Client: The target is a cytidylate kinase from candidate division WS6 bacterium 34_10, possibly a single domain of it: MERKERDSSKGYLFVVGGPGGSGCSVISRMLAKRFNLRLIYAGKLFRDAVRKRGYEDFEDFYTSSNKESLLDLDREVDRRLIQESNGQDLLFDSKAFAGIAHIKDIPCTVRIWLTASLNVRALRHLGKQEVEGKGFFERFRMYMRERKNLKKRWKLDKERYFKLYGVDYTKPELYNDIVIDSSNMNEEETFNLILKKLENGQYLKK

The starting design is a nanobody: DVQLQASGGGSVQAGGSLRLSCVASQNILSFPHMGWYRQVPGSQRERVALITAVQGFYAGSVEGRFTISRDNAKNSIYLQMNNLKPEDSAVYYCRAYGSGSYWGQGTQVTVSS

Predicted starting complex, target first:
């Protein structure tokens, strides 16, 4: 195998990523609990760094700053994740880290990519409580708006990481050991499939 | 069906330079990444350099001494190896990352002290 192996004395490093609405946050929590891993959300690091710069959120920062400032923020978060990867028994919930690990030859226990159709991602991201009690046409309009927003955000994410590193997120199999389309599965089914693939691939050699 | 042909290996004294070439049978723009690996007998292959559409990345042991580059018109990538050391002696392989993983045949680099 051509990939550098993780120092066994550091235990596991899991990486979970995917476009918004793919179920990454839920799966990350389930895996971190199952394997007793310290969970680091790259999104939280990013939001904290945005607020530290005096902006309210991603949208405020994105509309108020230039692309080079956004790339500097990405580099800062990426540097912190690289530094953290030397720690014990970790799970990174990060869209970017599998690509970064591939690019910089950083050893991981396993890299997992979750995807789903844009339609499914929009329904999941919109949430049941937000649409409860609304009529059919209002629910459809909310869904279409969410779909448009997810598509726009994913395009921006792909463009940023391609510009930074040349990472092609249209081909997640280049960077990940396990790629799962969860369009037709709930969280428990997705989690159980991941467990099966972890066993079959013999990634857990402790 | 992707074929990669590596060349440019040889013998050189420590402190010398070599340039490895890897020619692909198809347009290298179709590969998001390409790279160079090396292998010493009895060891696993290790990556020494990777090139993306935007830049090169290097192993710590060769950074500052090796430069990966690409020439899209010639369907080729290169590894310029400067200030060579005896520990750089290995068989060098090029690799392309696409729908699968594709490897070239090796080219021997020998650095004598």
């Amino acid at each position: 195998m051509e990939r550098k192996e993780r120092d066994s004395s550091k235990g596991y490093l899991f990486v979970v990523g995917g476009p918004g609405g793919s179920g990454c946050s839920v799966i990350s929590r389930m895996l971190a609990k199952r394997f007793n891993l310290r969970l680091i959300y790259a999104g939280k690091l990013f939001r904290d760094a945005v607020r530290k710069r005096g902006y309210e959120d991603f949208e405020d920062f994105y509309t108020s700053s230039n692309k080079e400032s956004l790339l500097d923020l990405d580099r800062e978060v990426d540097r912190r994740l690289i530094q953290e990867s030397n720690g014990q028994d970790l799970l990174f919930d990060s869209k970017a880290f599998a690509g970064i690990a591939h690019i910089k030859d950083i050893p991981c226990t396993v890299r997992i990519w979750l995807t789903a159709s844009l339609n499914v991602r929009a329904l999941r991201h919109l949430g049941k409580q937000e649409v409860e009690g609304k009529g059919f046409f209002e629910r459809f309009r909310m869904y279409m708006r969410e779909r448009k927003n997810l598509k726009k955000r994913w395009k921006l994410d792909k463009e940023r990481y391609f510009k930074l590193y040349g990472v092609d997120y249209t081909k997640p199999e280049l960077y990940n050991d396990i790629v799962i389309d969860s369009s037709n599965m709930n969280e428990e089914e997705t989690f159980n499939l991941i467990l099966k693939k972890l066993e079959n691939g013999q990634y857990l050699k402790k | 069906d992707v074929q990669l042909q590596a060349s440019g290996g040889g013998s050189v004294q420590a402190g010398g330079s070599l340039r490895l070439s890897c020619v692909a049978s198809q347009n290298i723009l179709s590969f998001p990444h390409m790279g160079w690996y090396r292998q010493v007998p009895g060891s696993q292959r290790e990556r020494v350099a990777l090139i993306t559409a935007v830049q090169g990345f290097y192993a710590g042991s060769v950074e500052g001494r090796f430069t990966i580059s690409r020439d899209n018109a010639k369907n080729s990538i290169y590894l310029q190896m400067n200030n060579l050391k005896p520990e750089d002696s290995a068989v060098y392989y090029c690799r392309a990352y696409g729908s699968g993983s594709y490897w070239g045949q090796g080219t021997q680099v020998t650095v004598s002290s």

How does it sit, numbering each chain sequentially?

Consultant: The structures and binding effects here, however plausible, are computed rather than measured. The nanobody's CDR2 lies along target F162 to G166, where a helix gives way to a loop, and also covers I103. CDR1 meets target L174 and Y175, while CDR3 reaches H102. From the framework, R47 hydrogen-bonds to the backbone of target H102 and I103.

Client: What does G100->R do? That CDR3 glycine has no steady target contact.

Consultant: It is predicted to boost binding and becomes the current lead. The arginine makes no steady contact either, so the contacts leave the gain unexplained.

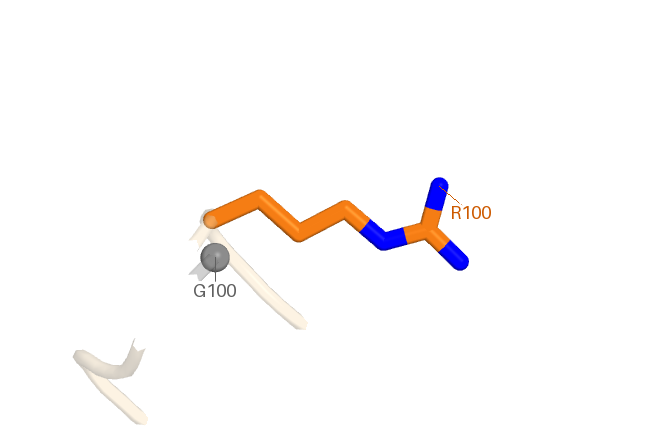
G100->R, with no target residue close enough to draw; in the close-ups, old side chains are gray, new ones orange and target residues blue. Here and below, any dashes link polar atoms that lie close in one sampled model; some don't hold up in repeat predictions, and the text doesn't count them.

Client: How about P32->A/G98->S/S99->Y? P32 rests on target L174, G98 grazes it, and S99 has no regular partner.

Consultant: The modelled interface deteriorates sharply. A32 and S98 only brush L174, and Y99 finds no lasting contact. Thinner cover over that hydrophobic leucine may be the cost, but no single replacement can be blamed.

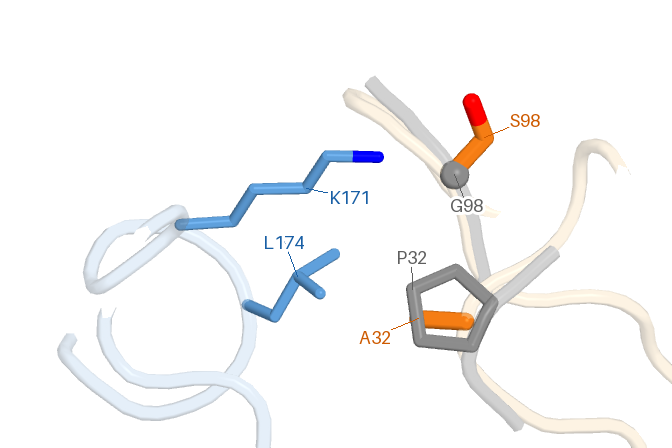
P32->A and G98->S near target K171 and L174.

Client: And L50->D/Q55->L/F57->D in CDR2? L50 and F57 lie against target I103, F57 also meets Y165, and Q55 hydrogen-bonds to the L164 backbone.

Consultant: This candidate is a much poorer predicted binder, with no reliable pose. Carboxylates would plausibly be costly to bury against a hydrophobic patch, though the effects of the replacements cannot be separated.

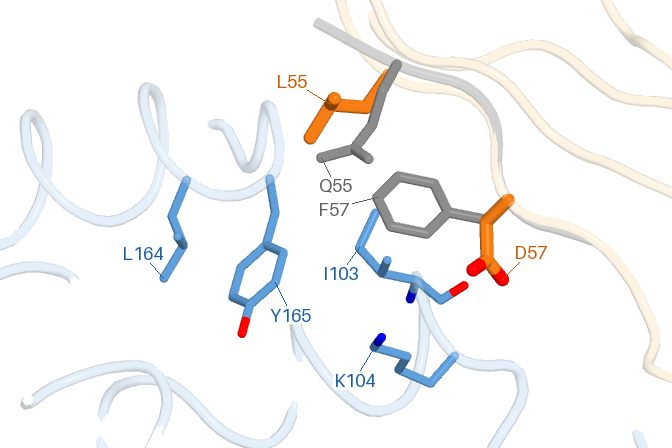
F57->D and Q55->L overlaid on the lead's pose, near target I103, K104, L164 and Y165.

Client: Y97 in CDR3 leans on target H102. What happens with Y97->S?

Consultant: Predicted binding diminishes greatly. Serine keeps no steady contact, probably because it is too short to reach the histidine.

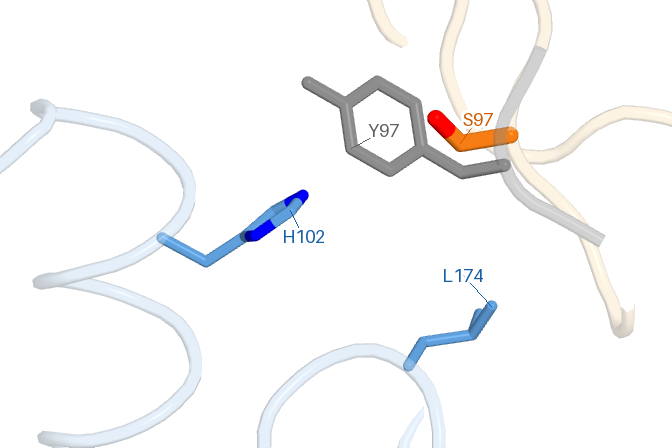
Y97->S near target H102 and L174.

Client: What if that tyrosine against H102 undergoes Y97->E instead?

Consultant: The modelled interface improves greatly, and this becomes the current lead, with R100 retained. E97 hydrogen-bonds to target H102. Glutamate reaches farther than serine and can accept a bond from the imidazole, which appears to suit this spot better than aromatic packing.

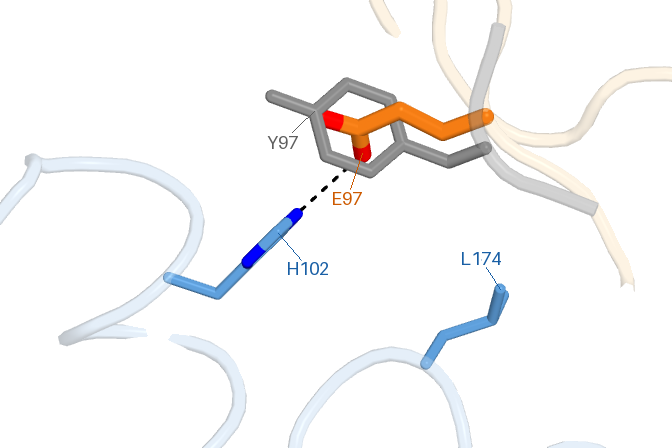
Y97->E near target H102 and L174.

Client: What about T52->N? The threonine hydrogen-bonds to the backbone of target Y165 and sits against G166.

Consultant: Predicted binding is essentially unchanged, so the current lead stays. N52 keeps those contacts and also bonds to the G166 backbone, but binder V54 loses its packing on Y165. The gain and loss may cancel.

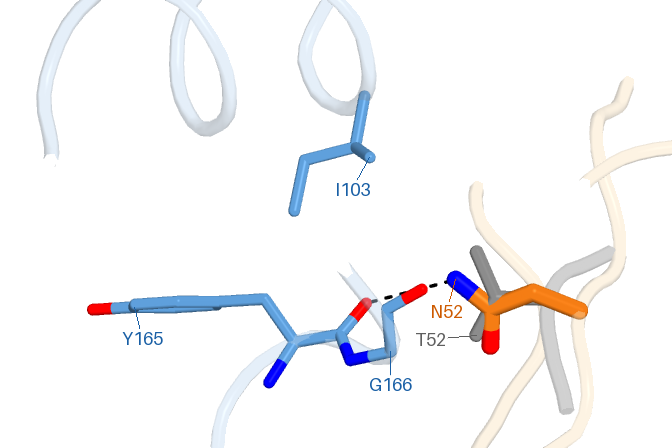
T52->N near target I103, Y165 and G166.

Client: Suppose it comes within P32->V/T52->N/Q55->G. P32 lies on target L174, T52 meets Y165 and G166, and Q55 bonds to the L164 backbone.

Consultant: That candidate is a better predicted binder, and all three replacements enter the current lead. V32 covers target D168 as well as L174, N52 bonds to the Y165 and G166 backbone, and binder H33 gains contact with V167. G55 has no steady partner, and binder F57 leaves Y165. Since T52->N alone was neutral, the gain presumably needs one or both of its companions, perhaps through a closer fit along the target loop.

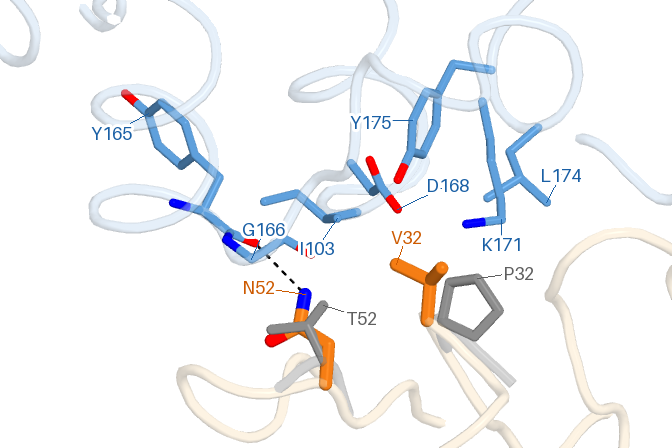
T52->N and P32->V near target I103, Y165, G166, D168, K171, L174 and Y175.

Client: With N52 now bonded to the backbone of target Y165 and G166, what does N52->I do?

Consultant: It is predicted to diminish binding severely. Isoleucine packs against target I103 and Y165, but its side chain cannot hydrogen-bond. Binder H33 also loses V167, and V54 loses G166. Hydrophobic contact seems a poor substitute for pairing with this backbone.

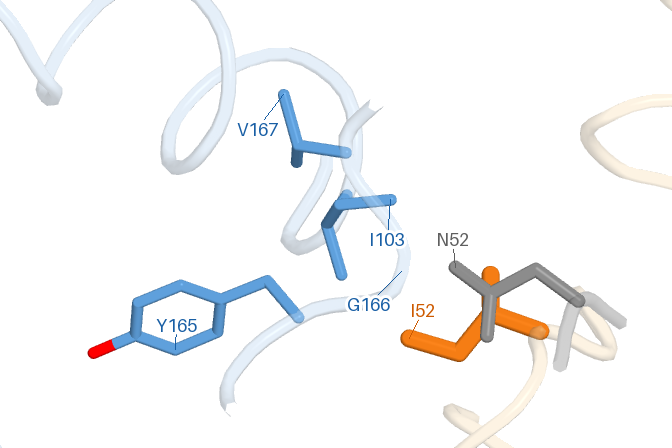
N52->I near target I103, Y165, G166 and V167.

Client: How does N52->H/F57->I/G98->E fare? N52 holds that same backbone, F57 rests on target I103, and G98 skims K171 and L174.

Consultant: The modelled interface deteriorates badly, and no dependable pose emerges. A histidine ring might fit poorly where the amide sat, but either of the other replacements could be responsible.

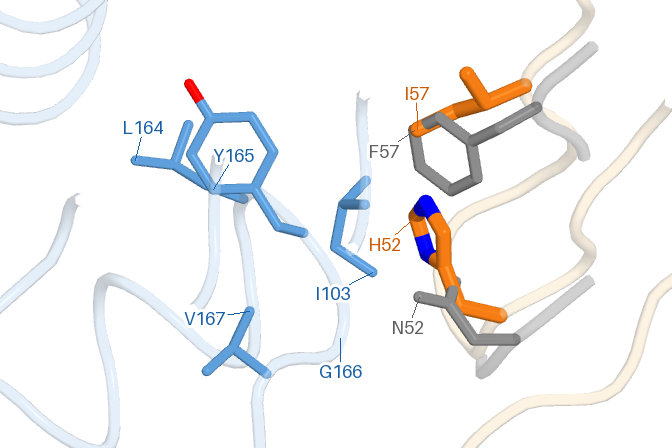
N52->H and F57->I near target I103, L164, Y165, G166 and V167.

Client: R95 in CDR3 has no steady contact with the target. What comes of R95->T?

Consultant: A far poorer predicted binder. T95 and binder Y37 touch target M1, Y37 bonds to the E2 backbone, and binder R45 forms a salt bridge with E2. Meanwhile N52 loses its bond to G166. Contacts with a probably flexible chain end may be worth little, and the arginine may support the interface indirectly.

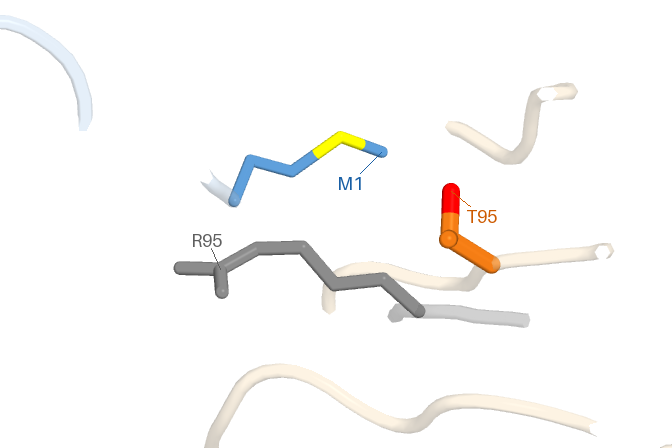
R95->T near target M1.

Client: And F57->Y, where the phenylalanine lies on target I103?

Consultant: Predicted binding holds about level, and the current lead keeps F57. Tyrosine lies on I103 too, suggesting that the ring does the work and the hydroxyl adds little.

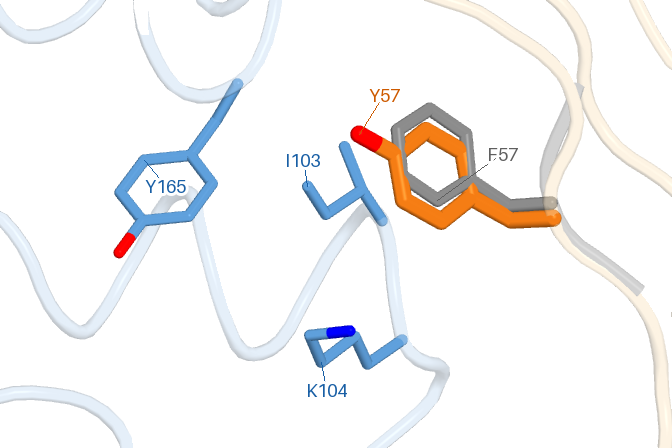
F57->Y near target I103, K104 and Y165.

Client: What about N52->F, replacing the amide bonded to the target's Y165 and G166 backbone?

Consultant: Predicted binding falls steeply, and the binder has no trustworthy placement. The phenyl ring cannot supply the amide's hydrogen bonds and is probably too bulky here.

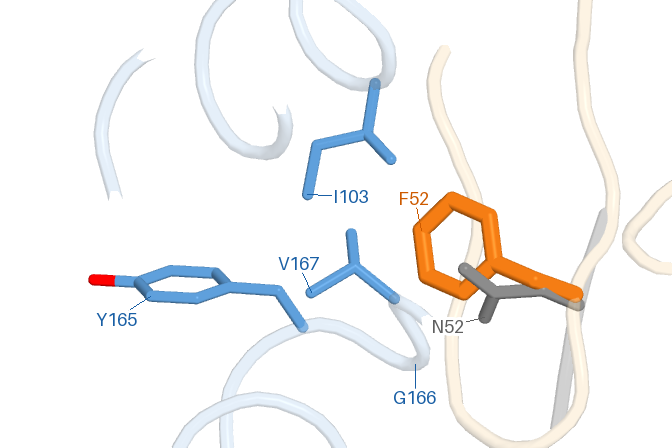
N52->F overlaid on the lead's pose, near target I103, Y165, G166 and V167.

Client: A53 sits against target F162. What does A53->S bring?

Consultant: The modelled interface is neither better nor worse to any real degree, so alanine stays. Serine only grazes F162 and G166, and binder R47 loses its packing on D105. Those contacts seem to tolerate some loosening.

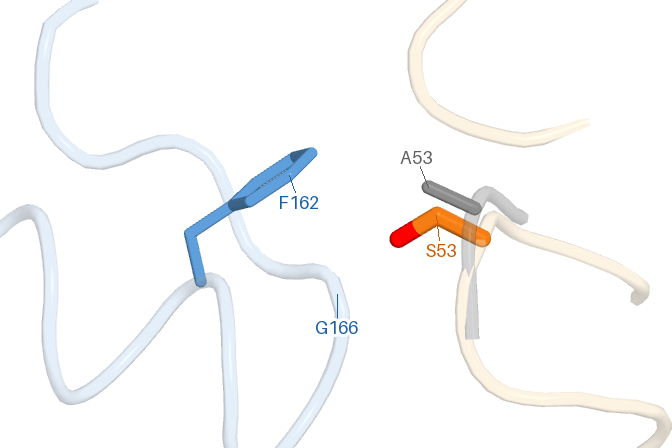
A53->S near target F162 and G166.

Client: Consider F57->W/R95->V/S99->T. F57 covers target I103, R95 has no regular partner, and S99 brushes K171.

Consultant: Together they are predicted to diminish binding greatly. The binder adopts a different pose, with W57 on target F162, Y165 and G166, and the T99 backbone bonded to K171. V95 has no steady contact. The larger ring may disturb the fit, but replacing R95 was already costly in another candidate, so the cause is uncertain.

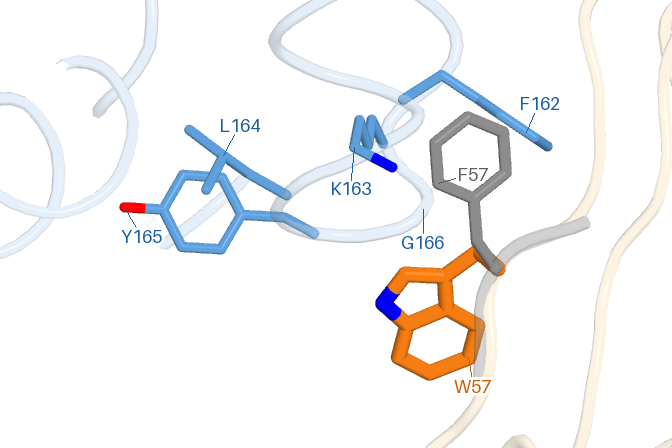
F57->W with the designs superimposed, near target F162, K163, L164, Y165 and G166.

Client: How does N52->K compare with the asparagine on the target's Y165 and G166 backbone?

Consultant: It is a much poorer predicted binder, lacking a credible pose. Lysine can donate hydrogen bonds, but it is long and charged. Polarity alone appears insufficient, since the side chains that work here, threonine and asparagine, are also compact and neutral.

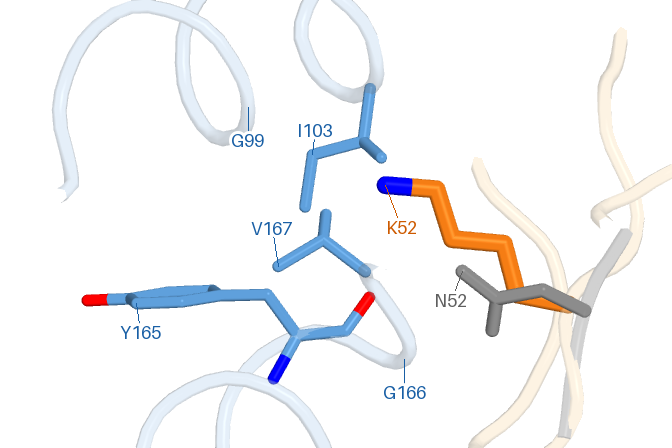
N52->K overlaid on the lead's pose, near target G99, I103, Y165, G166 and V167.

Client: V54 contacts target Y165 and G166. What about V54->A?

Consultant: Predicted binding barely moves, and the current lead stands. Alanine still touches Y165, though binder R47 loses D105 and N52 loses its G166 bond. That bond is apparently dispensable, so its loss alone probably does not explain the R95->T result.

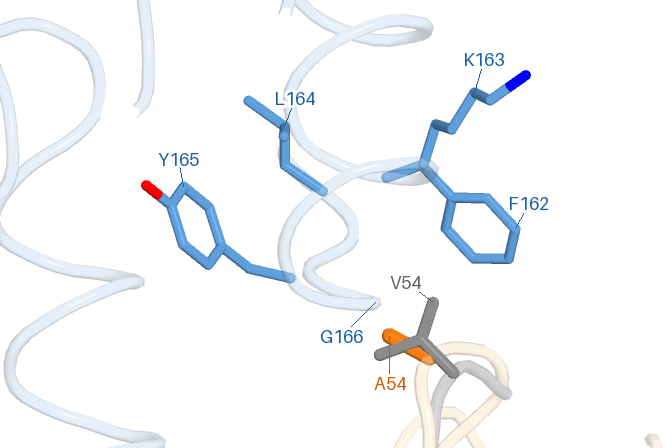
V54->A near target F162, K163, L164, Y165 and G166.

Client: And V32->M, where valine rests on target D168 and L174?

Consultant: The modelled interface deteriorates, so valine is kept. Methionine touches the same residues, and the contacts do not explain the drop. A long, flexible side chain may simply cost more to hold in place.

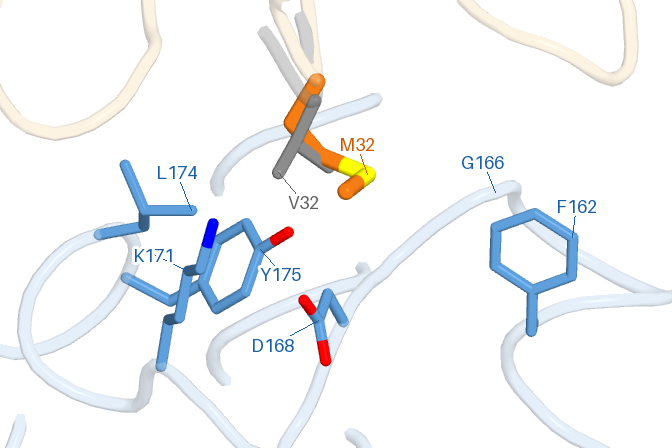
V32->M near target F162, G166, D168, K171, L174 and Y175.

Client: Which design comes out best overall?

Consultant: The one carrying P32->V/T52->N/Q55->G/Y97->E/G100->R. It is a far better predicted binder than the start, with a confidently modelled interface.

Its sequence is: DVQLQASGGGSVQAGGSLRLSCVASQNILSFVHMGWYRQVPGSQRERVALINAVGGFYAGSVEGRFTISRDNAKNSIYLQMNNLKPEDSAVYYCRAEGSRSYWGQGTQVTVSS

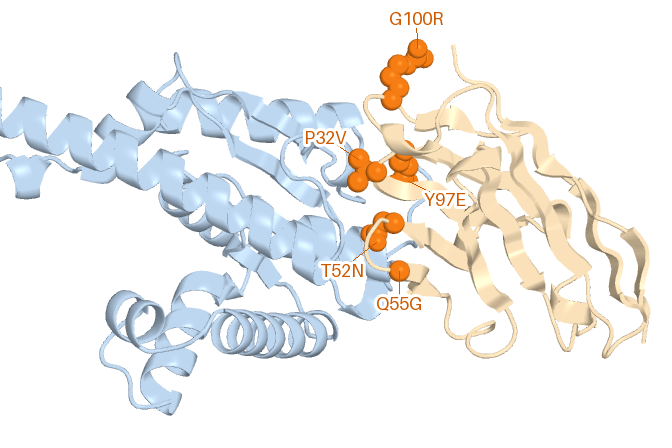
The final complex, with the target pale blue, the binder pale orange and side chains that differ from the start as orange spheres.

Client: What does this target want from a binder?

Consultant: The predictions favor glutamate at binder position 97, hydrogen-bonded to target H102, as the largest gain from a single replacement. At 52 they favor a compact, neutral polar side chain, asparagine or threonine, against the backbone around target Y165. Position 57 suits phenylalanine or tyrosine over target I103, and 32 suits a compact hydrophobic residue such as valine over D168 and L174. Binder H33 on target Y175 and R47 on the H102 and I103 backbone remain bonded in the final design, although no candidate tests them.

Small residues are tolerated at 53 and 54, and arginine is favored at 95 and 100 despite making no steady contact. The predictions argue against hydrophobic, bulky or long charged side chains at 52, serine at 97 and methionine at 32. Less certainly, they also disfavor acidic residues over the target's I103 patch.